The target is methylated-DNA--protein-cysteine methyltransferase from Lachnospiraceae, possibly a single domain of it.

Target sequence: MAFATYETVLGTFRIDYEDDVAISLTKLKEAPSEFGIKTKFTDIVFAQLDEYFNGIRNRFEFKYELRGTQFQKKVWQVLCTIPYGETRTYKEIAKAIGNKNASQAVGLANSKNPLMIIVPCHRVIGSKGDLVGYAGGLSLKETLLKIEEISNI

Starting minibinder: MRRYSASERRRLERRLARLQRRYGRARSLRAKIRLLRQQIRVRKKLGRKNAFPLIMEVARLEEAAQ

Folding the sequences together gives this model.
């Protein structure tokens, strides 16, 4: 397992990868002490993320692998069916996986998504539908949803 | 993805310049938001990578208009 770090318009991101397969993508809260190794593959991933942030790209075209429990993978696979610019509730995802009473477990699986943005956990919203604004800016989830809303025309 | 002829690209670039000037003169939040959204659409057609600041400004103005 190798990793690389990239500066983007939404902050510093870390990719963990094996060969030409993305395993995890996370936003770092602080500047990294280690930067890893950039490859032609990781450059492709971040070029596509840059296009996505700028509203040009709706779909990612690189390999990734989901690693987790069978329940987690089922949830994440259903997340990948949510179209760009749309949202679903946790209850709707629970219904889609065949257990309408599993909304809380779906929420937990959603929070453990290893490949943020690529697997669109930001497209799942709570019963409040809260995109409650905050002074000084938007959360990452709210920012991703705004990019998609403004650019999906 | 989409490709435009040189003449079509020049027309889109002229439209973008006009939208930028109108935005600079706009006085209401609603007008500013509308003009920014139009600029984002033109920039997307041109394949430009620098639409993110405009997207974030729309988000900021929409929050202020609530």
């Amino acid at each position: 397992m190798a990793f690389a770090t990239y500066e983007t318009v939404l902050g510093t991101f870390r990719i963990d990868y094996e060969d030409d397969v993305a395993i995890s993508l996370t936003k770092l809260k602080e500047a990294p002490s280690e930067f890893g190794i950039k490859t032609k593959f990781t450059d492709i991933v971040f070029a596509q993320l840059d296009e996505y942030f700028n509203g040009i790209r709706n779909r990612f075209e690189f390999k990734y692998e989901l690693r987790g429990t069978q329940f987690q993978k089922k949830v994440w696979q259903v997340l990948c069916t949510i179209p760009y610019g749309e949202t679903r509730t946790y209850k709707e995802i629970a219904k889609a996986i065949g257990n309408k009473n599993a909304s809380q477990a779906v929420g937990l699986a959603n929070s453990k998504n290893p490949l943020m943005i690529i697997v669109p956990c930001h497209r799942v919203i709570g019963s409040k539908g809260d995109l409650v604004g905050y002074a000084g800016g938007l959360s990452l989830k709210e920012t991703l949803l705004k990019i998609e809303e403004i650019s999906n025309i | 993805m989409r490709r435009y002829s040189a003449s079509e690209r020049r027309r889109l670039e002229r439209r973008l310049a006009r939208l930028q000037r109108r935005y600079g003169r706009a006085r209401s939040l609603r007008a500013k938001i509308r003009l920014l959204r139009q600029q984002i659409r033109v920039r997307k057609k041109l394949g430009r990578k620098n639409a993110f600041p405009l997207i974030m400004e729309v988000a900021r103005l929409e929050e202020a208009a609530q």

Every structure and every shift in binding described here is a computed prediction, with no measurement to confirm it.

What happens when the binder's Arg43, a helix 2 residue with no steady target contact, is changed to Leu? Computed binding goes up, and this design becomes the current lead. Leu43 only grazes the target's Ile56. A nonpolar side chain may suit that neighbor better than a charged one, but so faint a contact explains little.

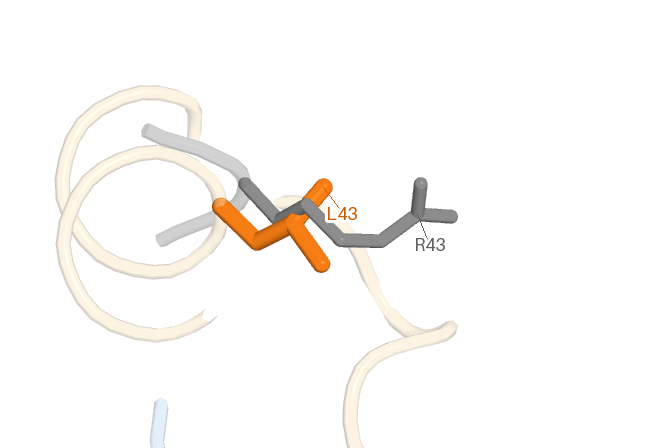
Binder Arg43 to Leu, with no target residue near enough to draw; close-ups show old side chains in gray, new ones in orange and target residues in blue. Dashes in these pictures mark polar contacts in a single prediction; some don't hold up in repeat predictions, and the text doesn't count them.

In helix 3, the binder's Ile55 rests against the target's Asn54, Ile147 and Ile150. How does Ile55 to Ala fare? It brings a large predicted loss, and the current lead stays. The variant has no reliable bound structure, so its contacts cannot be read. Alanine's lone methyl group probably leaves unfilled the space where isoleucine met two hydrophobic target side chains.

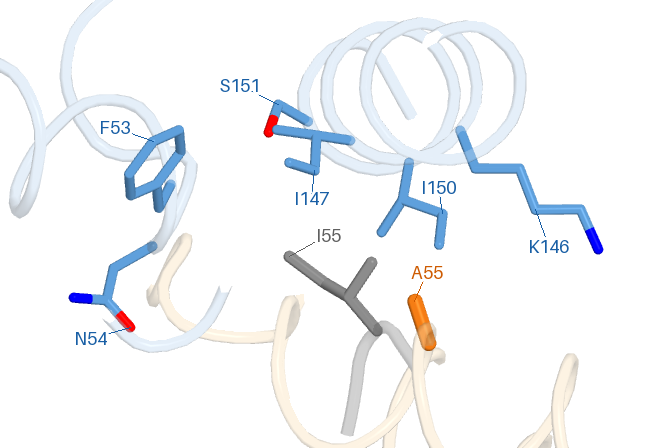
Binder Ile55 to Ala, with target Asn54, Ile147, Ile150 and their neighbors.

The next step combines Arg37 to Lys with Lys49 to Leu. Arg37, in helix 2, forms a salt bridge with the target's Glu149 but also lies near the like charge of Lys146. Lys49, in the loop between helices 2 and 3, leans on target Glu51 and hydrogen-bonds to Asn54 through its backbone. What does the pair do?

It is predicted to stabilize the complex greatly, and both edits enter the current lead. Lys37 gives up the salt bridge and the repulsion alike, merely brushing target Ile153. Leu49 keeps the backbone bond and lies across target Asp50, Glu51 and Asn54. Elsewhere, binder Phe52 trades target Phe53 for Thr143, while binder Ile40 and Lys44 lose their packing against Ile150 and Ile153, respectively. Leucine's broader fit is a plausible cause, since even polar residues offer carbon atoms to pack against, but this step cannot separate the two edits.

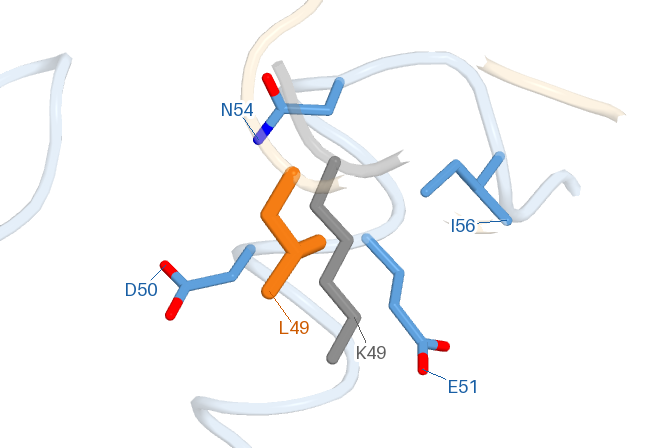
Binder Lys49 to Leu, with target Asp50, Glu51, Asn54 and Ile56.

The binder's loop residue Asn50 skims the target's Asn54, and Ala51, in helix 3, bonds to that residue through its backbone. What comes of Asn50 to Arg together with Ala51 to Gly? The result is a poorer predicted binder, and it is set aside. Arg50 forms a salt bridge with target Asp50, and Gly51 adds a bond to the backbone of Asn54. Binder Phe52 gains packing on Phe53 and Asn54, and binder Glu62 pairs with Lys146. However, Leu49 loses its packing against Asp50, Glu51 and Asn54, which may cost more than the new contacts return.

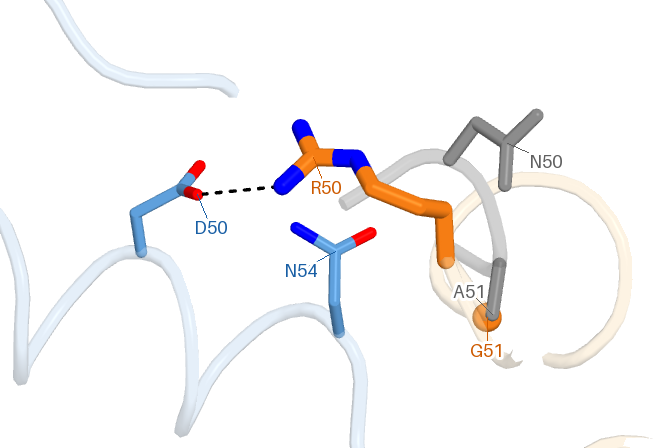
Binder Asn50 to Arg and Ala51 to Gly, with target Asp50 and Asn54.

Suppose the binder takes Lys45 to Glu, Phe52 to Glu and Pro53 to Glu. Lys45 in helix 2 and Pro53 in helix 3 have no lasting target contacts, while Phe52 in helix 3 nestles among the target's Val9, Leu10, Thr143 and Ile147 and makes a backbone bond to Asn54. Which way does the prediction move? Computed binding drops sharply, with no dependable placement on the target, and the edits are discarded. Putting a carboxylate in the ring's largely hydrophobic site is the likeliest problem, though the other edits may contribute.

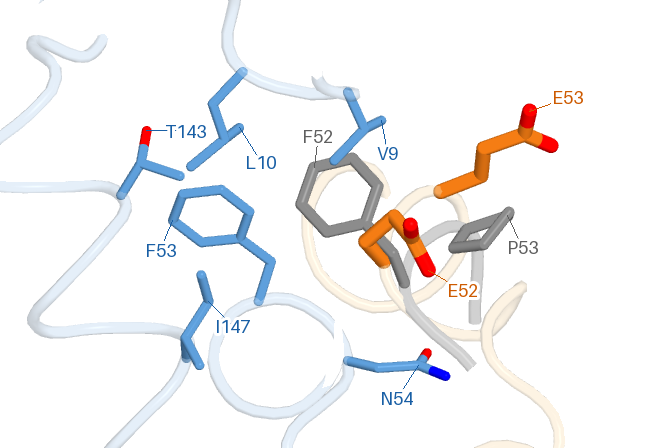
Binder Phe52 to Glu and Pro53 to Glu, with target Val9, Leu10, Phe53, Asn54, Thr143 and Ile147.

What about Asn50 to Gln, Ala51 to Leu and Phe52 to Ile? Binder Asn50 lightly touches target Asn54, the backbones of Ala51 and Phe52 bond to it, and the ring covers the patch around Val9 and Leu10. This variant is far inferior by the score and is not kept. The model cannot place it with confidence. Isoleucine is hydrophobic but may lack the ring's reach and flat face, and Leu51 could crowd Asn54; neither effect is isolated.

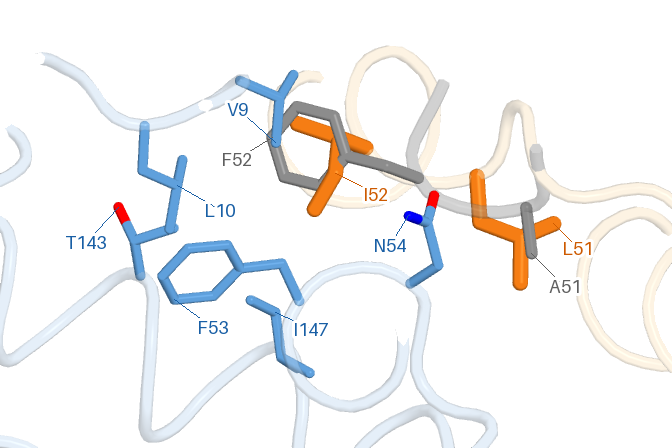
Binder Ala51 to Leu and Phe52 to Ile, with target Val9, Leu10, Phe53, Asn54, Thr143 and Ile147.

The binder's Arg48, in the loop, makes only glancing contact with the target's Asn54 and Ile56. What is the effect of Arg48 to Ser? Computed binding is essentially unchanged, so the current lead keeps arginine. Serine makes the same faint contacts, and binder Phe52 shifts from target Thr143 to Phe53. The long, charged side chain apparently contributes little here.

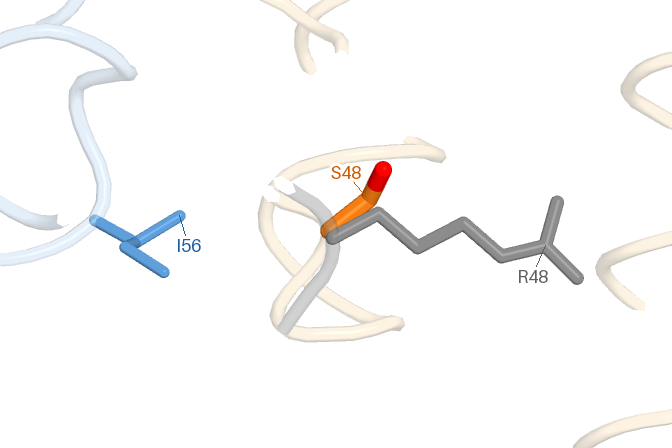
Binder Arg48 to Ser, with target Ile56.

Next door, binder Leu49 lies across target Asp50, Glu51 and Asn54, with a backbone bond to Asn54. How does Leu49 to Phe compare? It is predicted to destabilize the complex severely, and leucine stays. The ring reaches Asp50, Glu51 and Ile56 but loses both the packing and the bond with Asn54, while binder Phe52 again moves from Thr143 to Phe53. This spot seems to depend on shape, with a bulky ring unable to settle against Asn54 as leucine does.

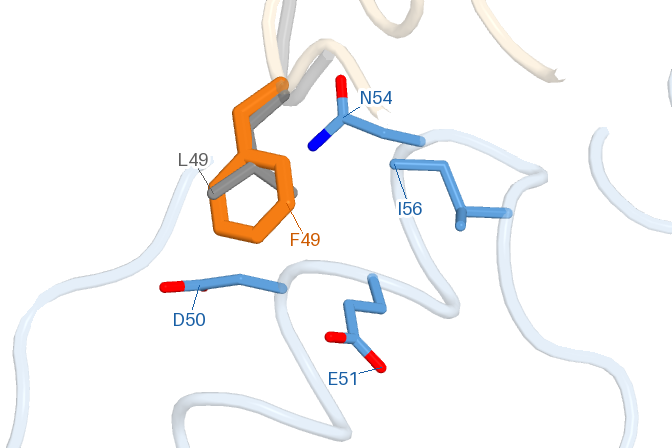
Binder Leu49 to Phe, with target Asp50, Glu51, Asn54 and Ile56.

What does Ala51 to Gly do alone, at a binder position whose backbone bonds to target Asn54? The prediction stays about level, and the edit is not adopted. Glycine preserves the bond, and binder Phe52 gains packing against Asn54. The methyl group looks dispensable, as is reasonable for a contact made by the main chain. This also suggests that the earlier predicted loss with Arg50 and Gly51 involved the arginine, alone or through the pairing.

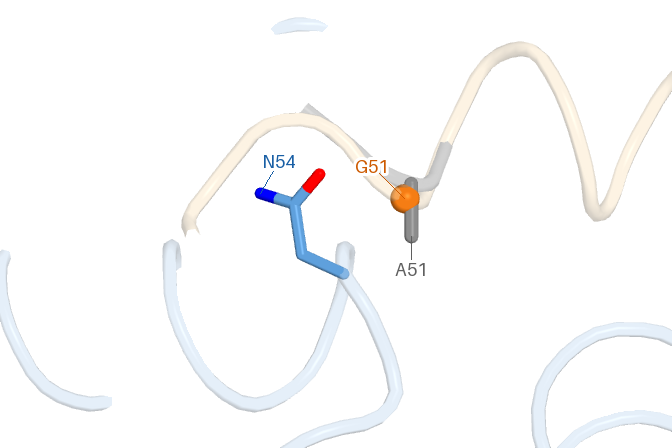
Binder Ala51 to Gly, with target Asn54.

Now Arg48 to Ser, Asn50 to Arg and Ala51 to Gly come in one step. Binder Arg48 grazes target Asn54 and Ile56, Asn50 grazes Asn54, and Ala51 supplies its backbone bond. What do they yield together?

They yield a predicted gain, and all three pass into the current lead. The contacts at these positions hardly change, and Arg50 makes no salt bridge with target Asp50 this time. Binder Phe52 gains Asn54 and loses Thr143, while Leu49 retains its packing. The contacts do not explain the result, but Ser48 is the only difference from the earlier Arg50 and Gly51 variant, so these edits appear to depend on one another. Perhaps the loop accommodates Arg50 better without another arginine nearby.

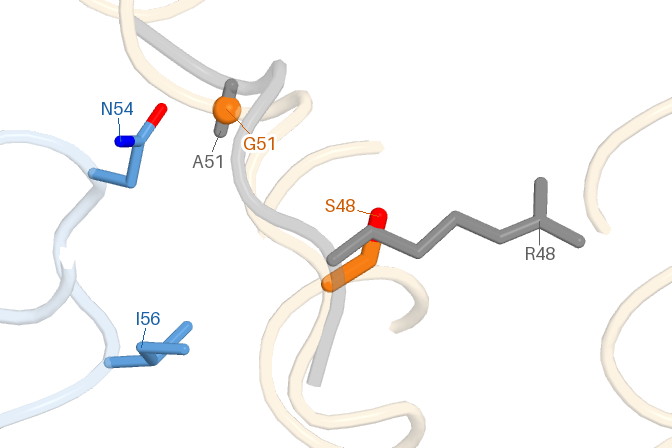
Binder Arg48 to Ser and Ala51 to Gly, with target Asn54 and Ile56.

In helix 2, binder Lys44 packs against target Ile56 and bonds to the backbone of Ser151. In the loop, Ser48 skims Asn54 and Ile56, and Leu49 covers Asp50, Glu51 and Asn54. What follows from Lys44 to Arg, Ser48 to Gly and Leu49 to Ala? Computed binding goes down steeply, and the current lead is retained. Arg44 still meets Ile56 but bonds to target Asn58 and the backbone of Gly55 in place of Ser151. Gly48 keeps the faint contacts, and Ala49 scarcely reaches Asn54. Losing leucine's packing is a likely cause, although the redirected bonds and a more flexible loop could share the blame.

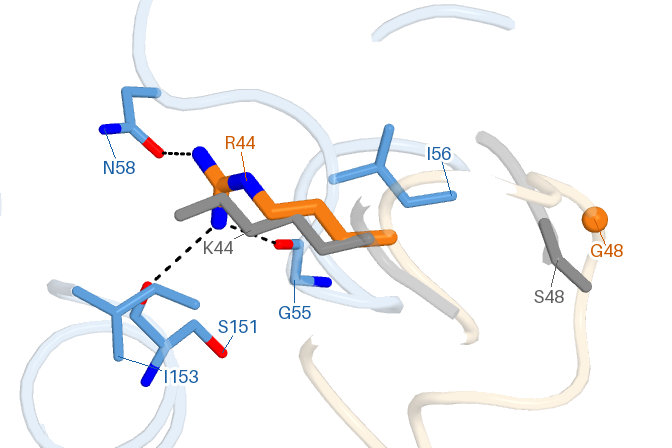
Binder Lys44 to Arg and Ser48 to Gly, with target Gly55, Ile56, Asn58, Ser151 and Ile153.

How does the binder respond to Ser48 to Phe plus Gly51 to Ala? Ser48 sits at the fringe of target Asn54 and Ile56, and Gly51 makes the backbone bond to Asn54. The variant is a much poorer predicted binder and is dropped. No trustworthy complex emerges. Since earlier leads carried Ala51, suspicion falls on the ring, which may crowd the target's loop around Ile56, though alanine might also fit less well beside Arg50.

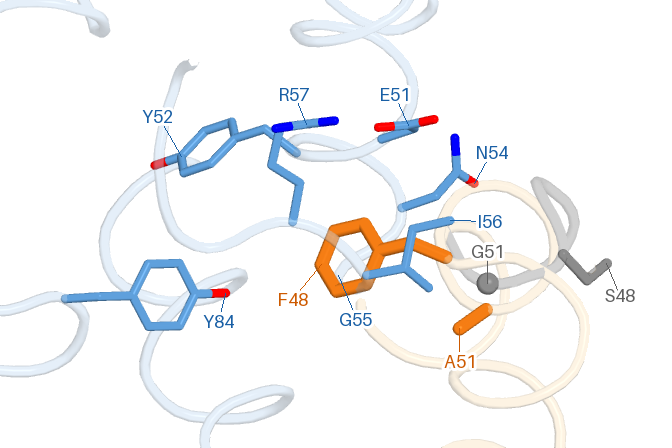
Binder Ser48 to Phe and Gly51 to Ala, laid onto the earlier design's pose, with target Asn54, Gly55, Ile56 and surrounding residues.

Binder Arg41 in helix 2 rests on target Ile153, and Ala59 in helix 3 on Lys146. Phe52 contacts Val9, Leu10, Asn54 and Ile147 and keeps its backbone bond to Asn54. Where do Arg41 to Ile, Phe52 to Val and Ala59 to Gln take the design? They produce a heavy predicted loss and are not carried forward. The bound arrangement is too uncertain to interpret. Valine is probably too short to span the ring's site, but the other two edits also alter contacting residues.

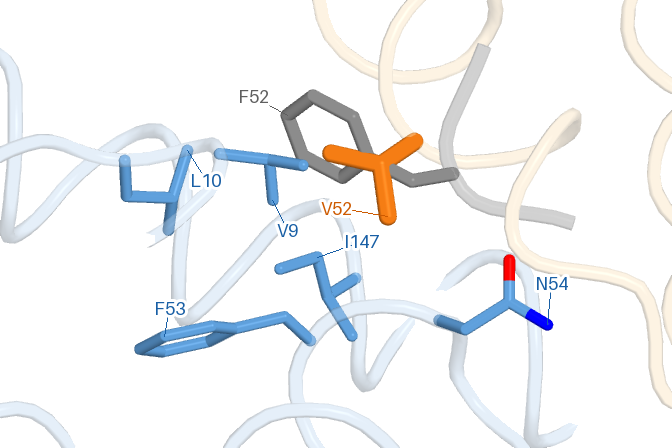
Binder Phe52 to Val, with target Val9, Leu10, Phe53, Asn54 and Ile147.

Consider Arg41 to His, Ser48 to Lys and Phe52 to Ile. These replace the binder's contact with target Ile153, its light touch on Asn54 and Ile56, and its ring against Val9, Leu10, Asn54 and Ile147. What is the verdict? The set is predicted to destabilize the complex greatly, leaving the current lead in place. Again there is no credible docked structure. Every variant lacking Phe52 has fared this way, which points to the ring, although it is never replaced on its own.

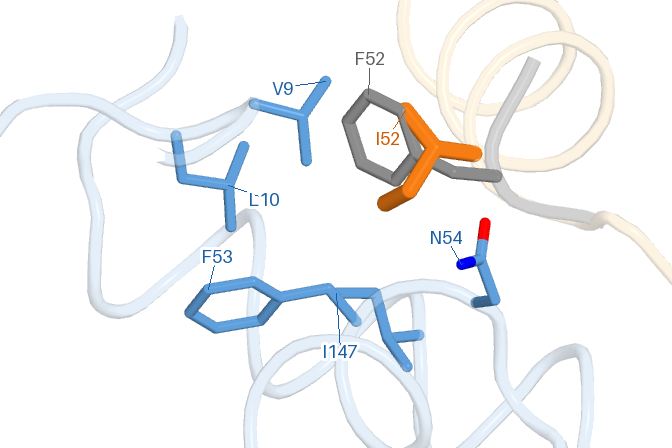
Binder Phe52 to Ile, with target Val9, Leu10, Phe53, Asn54 and Ile147.

The target's Asp50, Glu51 and Asn54, against which binder Leu49 packs, are all polar. What does Leu49 to Gln do there? It is inferior by the score, so leucine remains. Glutamine only brushes those residues and Ile56. Its amide could in principle form hydrogen bonds, but none appears, and the snug fit of a branched nonpolar side chain seems to matter more than matching polarity.

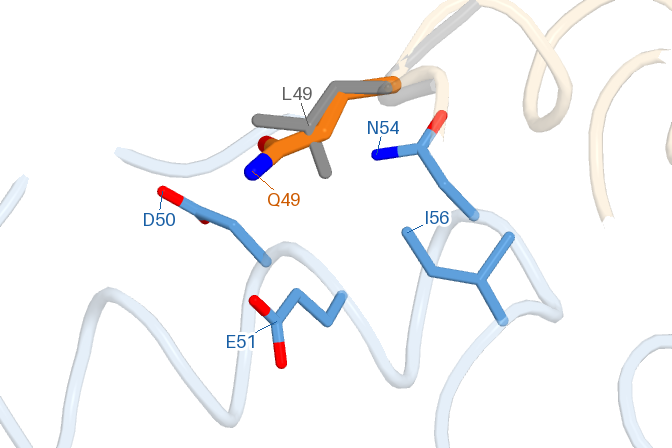
Binder Leu49 to Gln, with target Asp50, Glu51, Asn54 and Ile56.

Binder Ile55 still sits against target Asn54, Ile147 and Ile150. What is the outcome of Ile55 to Glu? Computed binding falls a long way, and the edit is rejected. The model finds no convincing way to seat the variant. Burying a charge beside two isoleucines is probably costly, and together with the alanine result this suggests that the position needs both bulk and hydrophobicity.

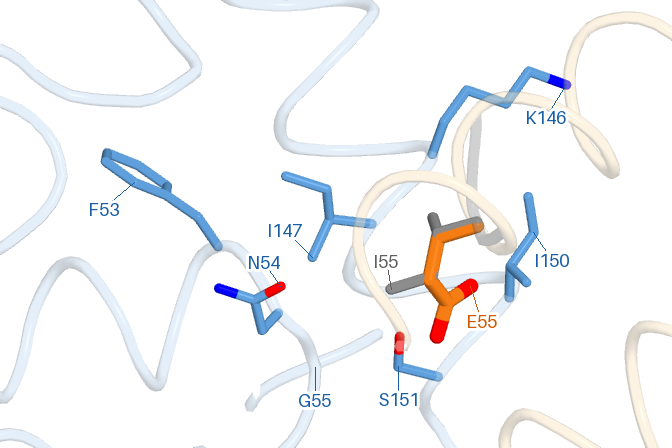
Binder Ile55 to Glu, laid onto the earlier design's pose, with target Asn54, Ile147, Ile150 and their neighbors.

In helix 3, binder Met56 meets target Thr143 and Val58 meets Ile150, while loop residue Ser48 grazes Asn54 and Ile56. How do Ser48 to Arg, Met56 to Phe and Val58 to Pro turn out? They give a far poorer predicted binder, and none is kept. Its position on the target is unresolved. Proline lacks the backbone amide hydrogen that a helix relies on and may distort helix 3. Phe56 could also crowd Thr143, and Arg48 restores a loop sequence that fared poorly earlier, so no single cause is established.

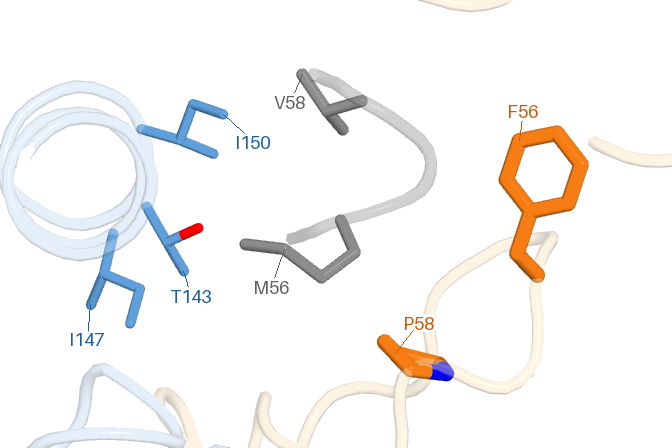
Binder Met56 to Phe and Val58 to Pro, laid onto the earlier design's pose, with target Thr143, Ile147 and Ile150.

The best design overall carries Arg37 to Lys, Arg43 to Leu, Arg48 to Ser, Lys49 to Leu, Asn50 to Arg and Ala51 to Gly. It is a far better predicted binder than the start, and its interface is modelled with confidence.

Final sequence: MRRYSASERRRLERRLARLQRRYGRARSLRAKIRLLKQQIRVLKKLGSLRGFPLIMEVARLEEAAQ

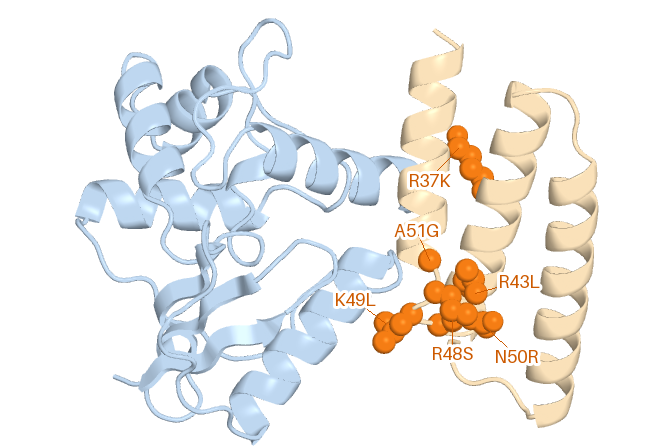
The whole final complex, with the target in pale blue, the binder in pale orange and the side chains that differ from the start as orange spheres.

For this target, the predictions favor a binder built around three nonpolar side chains. Ile55 supplies hydrophobic bulk against the target's Ile147 and Ile150, and Leu49 fits across Asp50, Glu51 and Asn54. Phe52 lays a ring against Val9, Leu10 and Ile147, though the evidence for it comes only from combined edits. All three meet target Asn54, which also hydrogen-bonds to the binder's backbone at Gly51 and Phe52.

Around this core, binder Lys44 reaches target Ile56 and Ser151, while Arg41, Met56, Val58 and Ala59 rest on Ile153, Thr143, Ile150 and Lys146, respectively; none of these is tested alone. The predictions also prefer leucine to arginine at binder position 43, and favor Ser48, Arg50 and Gly51 as a set. They argue against a small or charged residue at 55, a ring or polar amide at 49 and, less directly, losing the ring at 52, adding one at 48 or putting proline at 58. They give no support to trading close packing for an extra salt bridge.